The binder covers a mostly helical face of UPF0147 protein B6U78_02595. A tryptophan lies at the centre of this surface, with a leucine and a tyrosine toward one end and a cluster of charged residues, mostly acidic, toward the other.

Target sequence: MEKYEEIIKMMDALINDRTIPRNIRGAIDEAKNVLINSKDEEVVKISSAINILDEITNDPNMPLYARTRIWNIVSRLEEIRTKLEK

The starting design is a 93-residue minibinder: SVGDFSPEEIEELVRNVRPLGDFAVKRKDPERHRNLLRDLGGFLPPKTFEKLQKEADEKTAGLGADAANAIFSEYVEKFLAAVKKHWKELKAQ

Modelled complex:
Amino acid sequence: MEKYEEIIKMMDALINDRTIPRNIRGAIDEAKNVLINSKDEEVVKISSAINILDEITNDPNMPLYARTRIWNIVSRLEEIRTKLEK
Amino acid sequence: SVGDFSPEEIEELVRNVRPLGDFAVKRKDPERHRNLLRDLGGFLPPKTFEKLQKEADEKTAGLGADAANAIFSEYVEKFLAAVKKHWKELKAQ
């Protein structure tokens, strides 16, 4: 929960950004909900969130600045996943 | 347009892309690695993107994950260099 606090702040900034299409904002919200609400193991939760985000990064309607920020979020999630997998 | 990026935003792009390529190597996931190249294409002139993606795809056809990922890592650097070149050209206008 607290370990994701910075990542959730980054996700919330994008979710509330009206220049980003609704389907992209919805997917980021779904990834956020997986991190917060899923009862799965931490590695499974992180992997699910990463998969959701990876699927939207190719959307041609996504602004370029949003793509770089989603990549930052994914990179931070990958770092946490790596630490958990030892 | 990538021309609207500051130097700091270009450095952030580079900083975020390289680790994602490295994770694709670690996880033996050349499809994700290739998708990273495709997504970088949005920062490039279309003809530059088409040329580089075609080269990467031709060189990796039929290869196993480790061999394909080694080539895709090389192309991540080529794509990033092309993005920086395009950005500099736009700023010089």
């Amino acid at each position: 929960m607290e370990k994701y606090e910075e990542i959730i702040k980054m996700m919330d900034a994008l979710i509330n950004d009206r220049t980003i299409p609704r389907n992209i904002r919805g997917a980021i919200d779904e990834a956020k909900n997986v991190l917060i609400n899923s009862k799965d193991e931490e590695v499974v939760k992180i992997s699910s969130a990463i998969n959701i985000l990876d699927e939207i990064t190719n959307d041609p309607n996504m602004p370029l600045y949003a793509r770089t920020r989603i990549w930052n979020i994914v990179s931070r999630l990958e770092e946490i996943r790596t630490k958990l997998e030892k | 347009s990538v021309g609207d990026f500051s130097p700091e935003e270009i450095e952030e792009l580079v900083r975020n892309v390289r680790p994602l390529g490295d994770f694709a190597v670690k996880r033996k996931d050349p499809e994700r690695h290739r998708n990273l190249l495709r997504d970088l294409g949005g920062f490039l002139p279309p003809k530059t993107f088409e040329k580089l993606q075609k080269e990467a795809d031709e060189k990796t056809a039929g290869l196993g994950a480790d061999a394909a990922n080694a080539i895709f890592s090389e192309y991540v650097e080529k794509f990033l260099a092309a993005v920086k070149k395009h950005w500099k050209e736009l700023k010089a206008q």

All structures and all effects on binding described here are computed, not measured. Each mutant is made from the current lead and compared with it, beginning with the starting design. Substitutions are always in the binder.

The first mutant combines Lys26Arg in helix 1 with Leu36Met in helix 2. Lys26 grazes target Thr82, and Leu36 rests on the target's central Trp71. With these substitutions, the binder is predicted to grip the target worse. Arg26 hydrogen-bonds to Thr82 and binder Leu13 reaches Trp71, but Met36 nearly loses the ring, which may outweigh both gains.

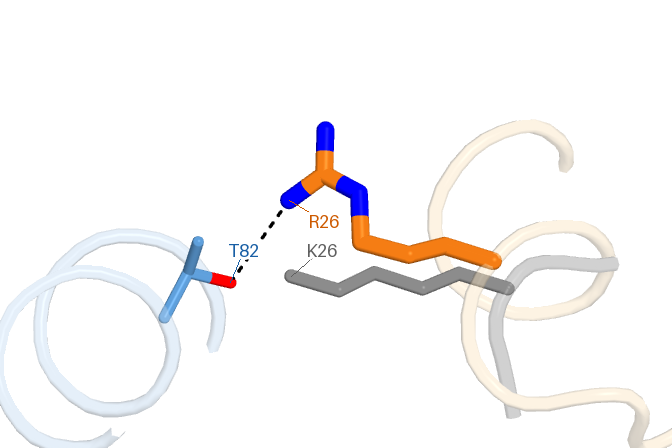
Lys26Arg beside target Thr82, with the old side chain in gray, the new one in orange and the target in blue. Throughout, dashed lines are the polar contacts of just the one model drawn; a bond that most other predictions lack is treated as absent in the text.

Arg27Met and Leu40Phe come next. In helix 1, Arg27 forms salt bridges with target Glu78 and Glu85, while Leu40 in helix 2 lies against target Trp71. The pair makes predicted binding much weaker, and the binder cannot be placed reliably. Lost charge pairing or crowding at the tryptophan could be responsible.

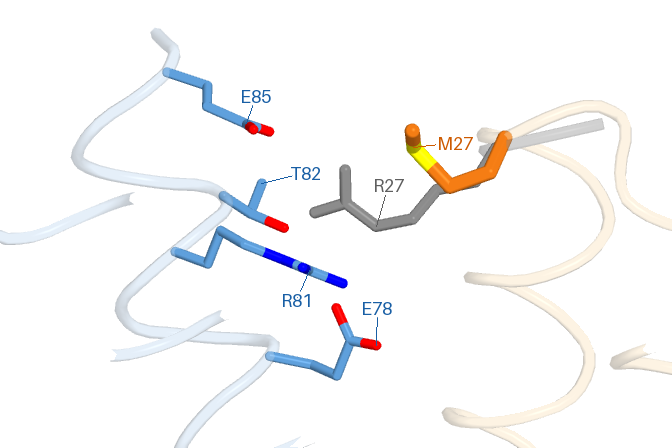
Arg27Met, laid onto the lead's pose, near target Glu78, Arg81, Thr82 and Glu85.

Val17Ser alters a helix 1 contact with target Trp71. Its partner, Asp39Glu, lengthens a helix 2 residue that hydrogen-bonds to target Thr57, touches Asn58 and Trp71, and bonds to Arg67 through its backbone. In the model, the binder appears to bind far less tightly. No dependable arrangement emerges, perhaps because serine offers the ring less nonpolar surface or glutamate needs too much room.

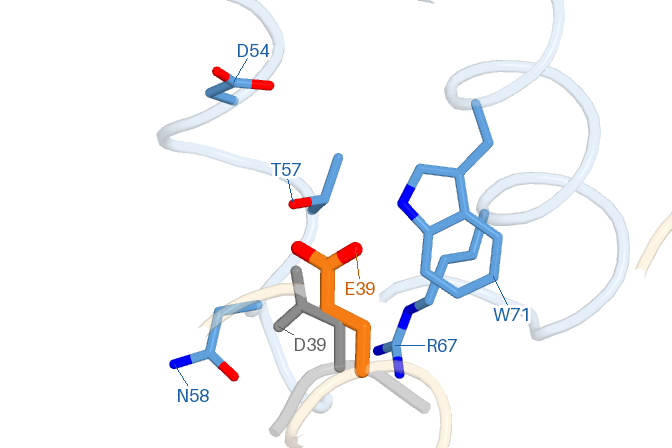
Asp39Glu, laid onto the lead's pose, near target Thr57, Asn58, Arg67 and Trp71.

Another mutant pairs Phe5Tyr with Arg32Glu. The loop residue Phe5 sits against target Leu64, Tyr65 and Thr68, and Arg32 in helix 2 forms salt bridges with target Asp54 and Glu78. The modelled complex seems far more loosely bound, and its geometry is uncertain. An acid between two target acids is probably repelled, although the tyrosine may contribute.

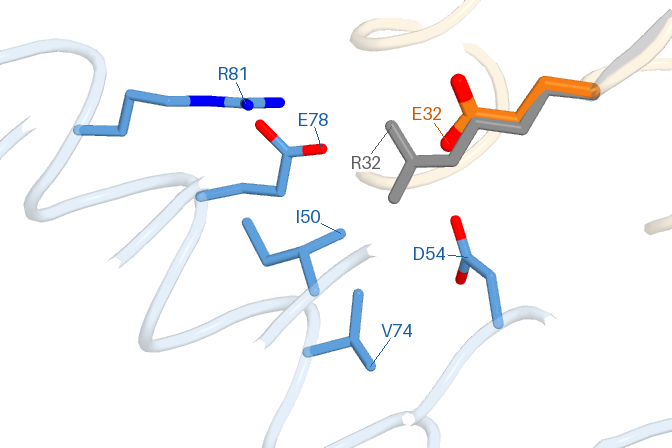
Arg32Glu, laid onto the lead's pose, near target Asp54, Glu78 and Arg81.

Leu20Tyr, Phe23Val and Leu36Gln change nonpolar contacts on both helices. From helix 1, Leu20 meets target Trp71, Val74 and Ser75, and Phe23 lies across target Glu78 and Glu79; Leu36 flanks Trp71. This binder is predicted to grip far worse, with no clear placement. Altering size and polarity together plausibly spoils the fit.

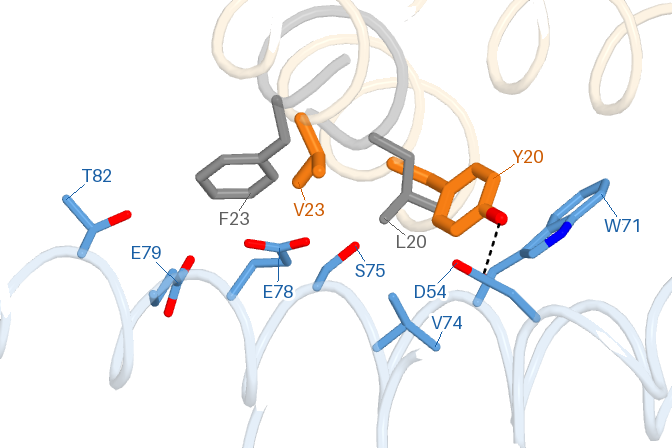
Leu20Tyr and Phe23Val with target Trp71, Val74, Ser75, Glu78 and Glu79.

Leu20Tyr returns with Ser1Ala and Val2Arg, at terminal positions that only brush target Leu64. These substitutions make computed binding much weaker. Ala1 and Arg2 hold no lasting contact. Tyr20 hydrogen-bonds to target Asp54 and keeps Trp71 and Val74 but loses Ser75, while binder Phe43 leaves target Arg67. The bulky, polar tyrosine is the likeliest cause, though it is never tested alone.

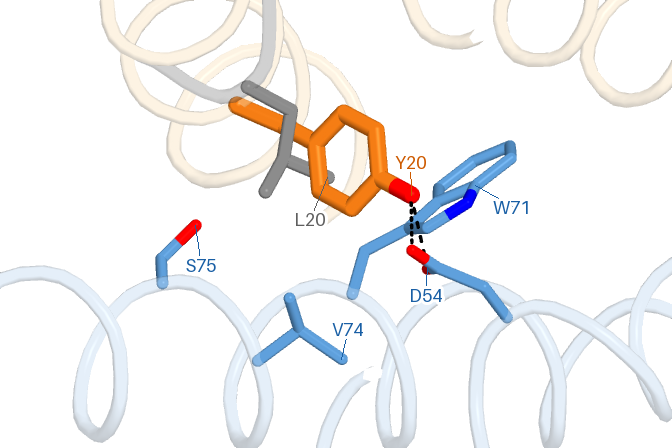
Leu20Tyr among target Asp54, Trp71, Val74 and Ser75.

Leu36Met, Asp39Glu and Gly42Ile all fall in helix 2. Leu36 touches target Trp71, Asp39 lies between that ring and target Thr57 and Asn58, and Gly42 skims target Leu64 and Arg67. The modelled binder appears to bind far less tightly and finds no convincing position. Added bulk may hold the helix away from the target.

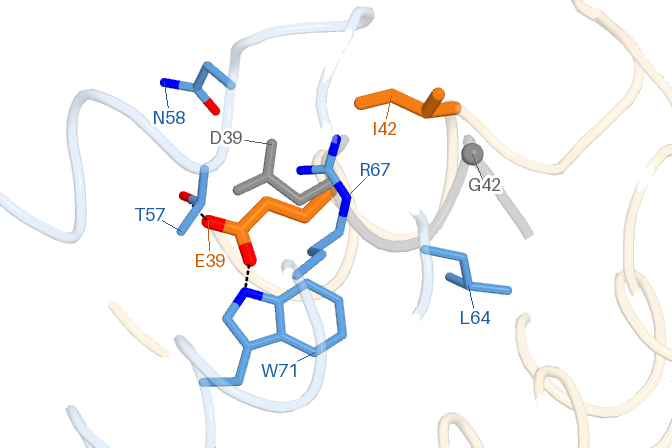
Asp39Glu and Gly42Ile facing target Thr57, Asn58, Leu64, Arg67 and Trp71.

Asp39Gly removes the side chain that hydrogen-bonds to target Thr57, and Pro45Glu changes a loop residue with no regular target contact. With both, the computed complex seems more tightly bound, and this mutant becomes the current lead. Gly39 keeps the backbone bond to target Arg67. Binder Asn35 gains a backbone hydrogen bond to target Asn58 and binder Leu13 reaches target Trp71, although binder Phe43 leaves Arg67. Dropping the aspartate may let helix 2 settle better or avoid burying a charge, but a role for Glu45 cannot be excluded.

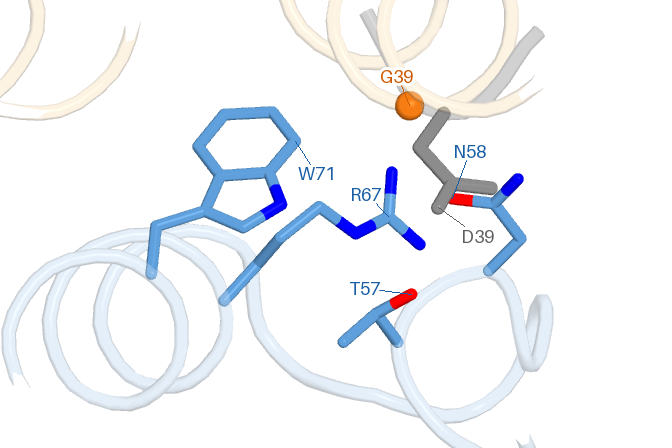
Asp39Gly opposite target Thr57, Asn58, Arg67 and Trp71.

On this new background come Phe23Thr, Gly39Ile and Gly42Phe. They replace the ring over target Glu78 and Glu79 and both glycines near target Arg67. The binder is expected to grip far worse, and its placement is unresolved. Loss of the ring and crowding along helix 2 are both reasonable explanations.

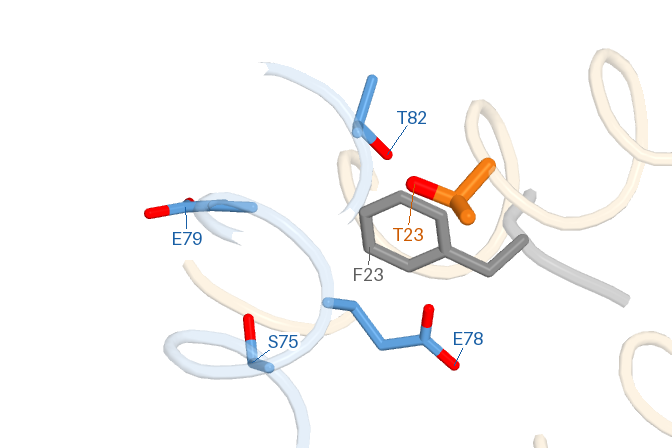
Phe23Thr beside target Ser75, Glu78, Glu79 and Thr82.

Leu20Met and Gly42Lys replace the leucine on target Trp71, Val74 and Ser75 and the glycine near target Leu64 and Arg67. Together they make predicted binding weaker. Met20 loses Ser75, Lys42 hardly engages the target, and the backbone bonds from binder Asn35 and Gly39 disappear. Binder Phe43 regains Arg67, so helix 2 may have shifted to a less favorable seat.

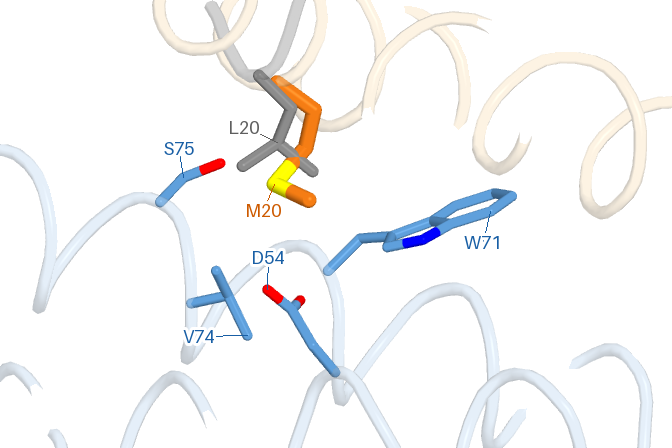
Leu20Met among target Asp54, Trp71, Val74 and Ser75.

Phe23Tyr adds a hydroxyl to the ring over target Glu78 and Glu79, while Leu44Met changes a loop residue outside the interface. In the model, the binder appears to bind about as tightly, and the current lead stays. Tyr23 rests on Glu78 and hydrogen-bonds to the backbone of Glu79. Binder Phe43 regains target Arg67 while binder Leu13 loses target Trp71, so gains and losses may cancel.

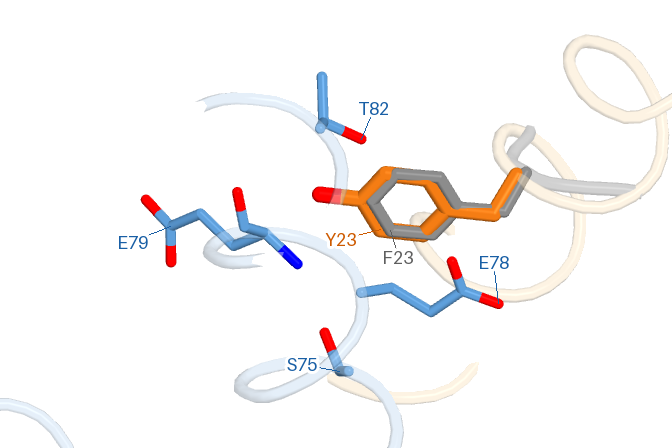
Phe23Tyr beside target Ser75, Glu78, Glu79 and Thr82.

Phe23Tyr is then combined with Arg38Lys and Gly42Pro in helix 2, where Arg38 lightly touches target Asn58 and Gly42 skims target Leu64 and Arg67. The modelled complex seems about as tightly bound, and the mutant is not kept. Tyr23 repeats its contacts, Lys38 remains marginal, and Pro42 settles against Leu64. These gains at the rim apparently add little.

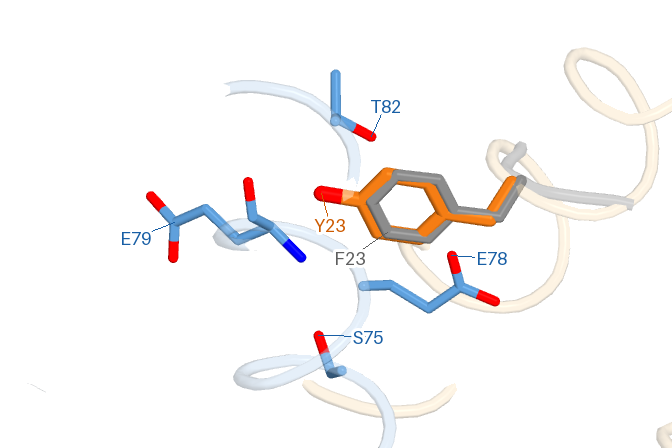
Phe23Tyr in this mutant, with target Ser75, Glu78, Glu79 and Thr82.

Glu12Asp shortens a helix 1 residue that forms a salt bridge with target Arg69 and a hydrogen bond with Asn72. Alongside it, Leu40Arg replaces a leucine on target Trp71. This binder is predicted to grip far worse, and no trustworthy complex results. A charge in the nonpolar centre is probably costly, and the shorter acid may also fall short of its partners.

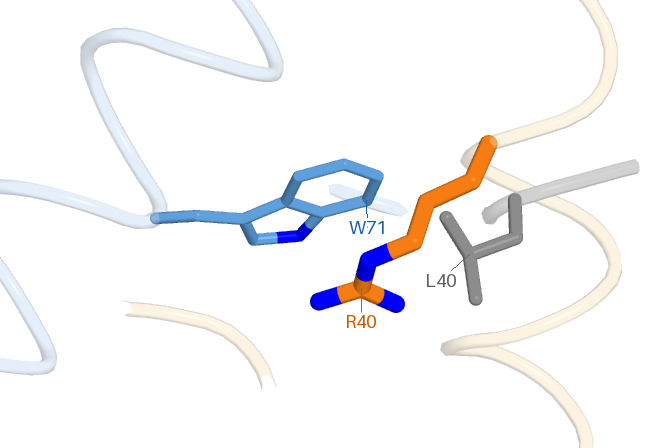
Leu40Arg next to target Trp71.

The next mutant carries Phe5Leu, Gly39Asn and Asp57Glu. Phe5 covers target Leu64, Tyr65 and Thr68, Gly39 bonds to target Arg67, and binder Asp57 in helix 3 has no stable target contact. The substitutions make computed binding weaker. Leu5 retains only Tyr65. Asn39 hydrogen-bonds to target Asn58 and the Thr57 backbone and touches Trp71, but the backbone bonds from binder positions 35 and 39 are lost. New contacts from binder Arg38 and Phe43 seem not to repay these losses.

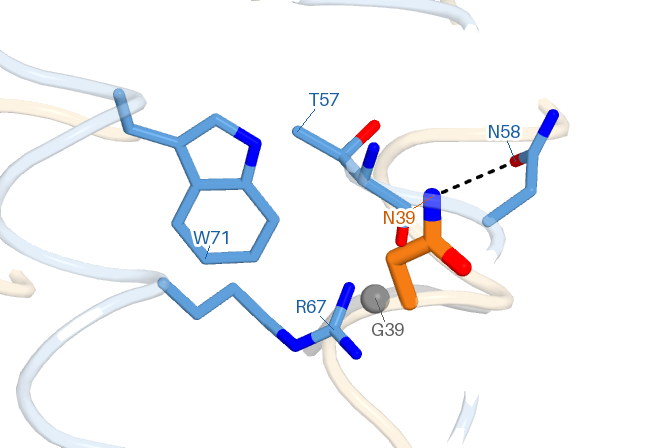
Gly39Asn opposite target Thr57, Asn58, Arg67 and Trp71.

Glu12His and Gly42Phe replace the acid that meets target Arg69 and Asn72 and the glycine near target Leu64 and Arg67. The modelled binder appears to bind less tightly. His12 scarcely reaches Arg69. Phe42 lies on target Asn58, Pro60 and Arg67, and binder Phe43 also meets Arg67, but binder Gly39 loses its backbone bond and binder Phe5 leaves target Tyr65. The extra packing may be worth less than the polar contacts lost.

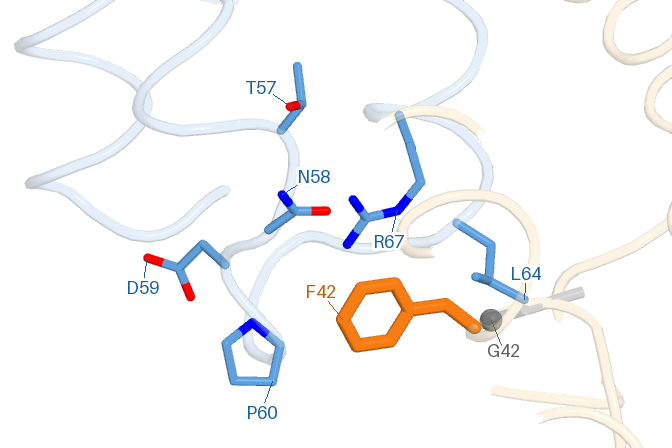
Gly42Phe near target Asn58, Pro60, Leu64 and Arg67.

Val2Ala trims a residue that grazes target Leu64, and Arg32Val removes the arginine bridging target Asp54 and Glu78. The computed complex seems far more loosely bound, with no well-defined arrangement. Both mutants lacking Arg32 fare this way, which suggests that its salt bridges anchor the binder.

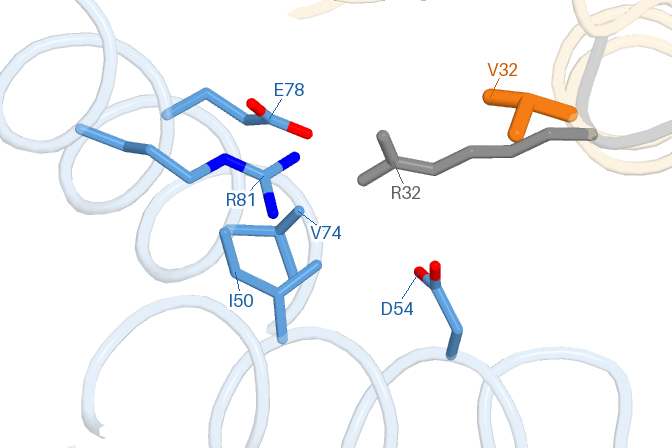
Arg32Val, laid onto the lead's pose, near target Asp54, Glu78 and Arg81.

Phe23His, Lys26Arg and Gly42Pro change the ring on target Glu78 and Glu79, the lysine near target Thr82 and the glycine near target Leu64. The binder is predicted to grip about the same, so the current lead stays. His23 rests on Glu78, Arg26 on Thr82 and Pro42 on Leu64. Any gain may be offset because Arg26 approaches the like-charged target Lys86 and binder Arg27 loses its bridge to Glu78.

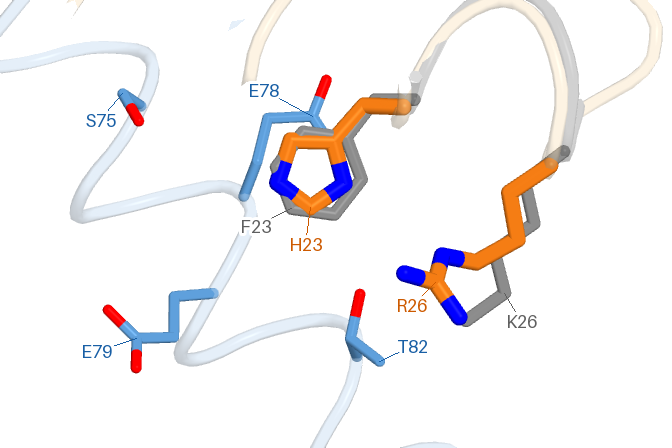
Phe23His and Lys26Arg beside target Ser75, Glu78, Glu79 and Thr82.

Pro19Arg, Phe23Tyr and Lys26Leu run along helix 1. Pro19 and Lys26 only brush target Ser75 and Thr82, respectively, while Phe23 covers target Glu78 and Glu79. The substitutions make predicted binding stronger, and this mutant becomes the current lead. Arg19 hydrogen-bonds to Ser75 and forms a salt bridge with Glu79, Tyr23 bonds to the Glu79 backbone, and Leu26 stays peripheral. Binder Asn16 slips off target Trp71. Since earlier Tyr23 mutants change little, Arg19 is the likeliest contributor, though no mutant isolates it.

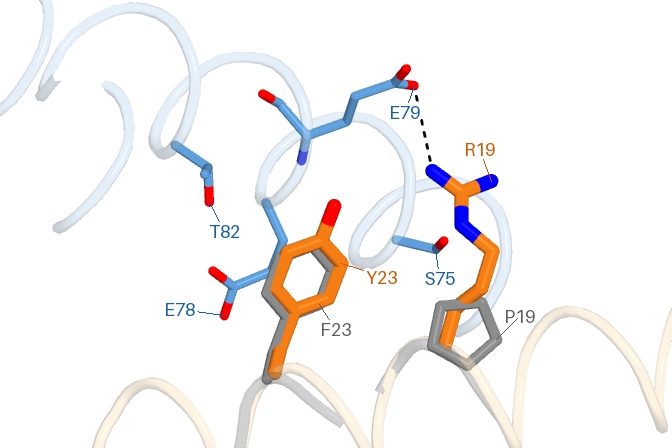
Pro19Arg and Phe23Tyr beside target Ser75, Glu78, Glu79 and Thr82.

This design is the best overall and is predicted to bind far better than the start. It carries Pro19Arg, Phe23Tyr, Lys26Leu, Asp39Gly and Pro45Glu.

Final sequence: SVGDFSPEEIEELVRNVRRLGDYAVLRKDPERHRNLLRGLGGFLEPKTFEKLQKEADEKTAGLGADAANAIFSEYVEKFLAAVKKHWKELKAQ

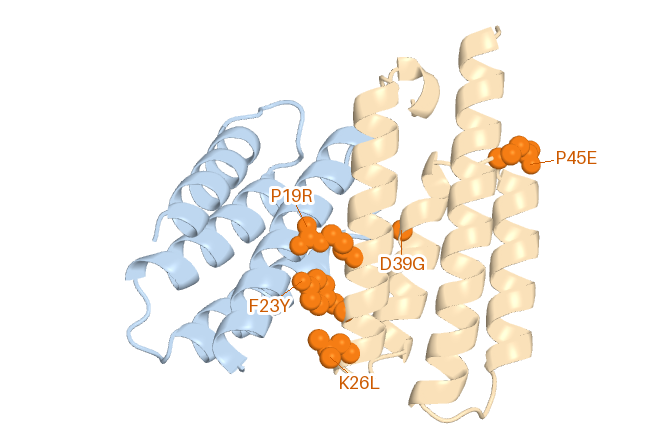
The final complex, with the target in pale blue, the binder in pale orange and the side chains that differ from the start as orange spheres.

The predictions favor a binder that surrounds target Trp71 with closely fitting nonpolar side chains, here Leu13, Val17, Leu20, Leu36, Leu40 and Phe43, with Phe5 covering the patch at target Leu64 and Tyr65. Every mutant that replaces leucine at binder position 20, 36 or 40 fares worse. Around this centre they favor complementary charges: binder Arg32 against target Asp54 and Glu78, Arg27 against Glu78 and Glu85, and Arg19 against Glu79. Binder Glu12, near target Arg69 and Asn72, also seems worth keeping.

Because substitutions always come in groups, single-position preferences remain inferences. Within that limit, the predictions favor an aromatic ring at binder position 23, glycine at 39, and glycine or proline at 42. They disfavor removing Arg27 or Arg32, putting polar or oversized residues against the tryptophan, and adding helix 2 contacts at the expense of the backbone hydrogen bonds to target Asn58 and Arg67.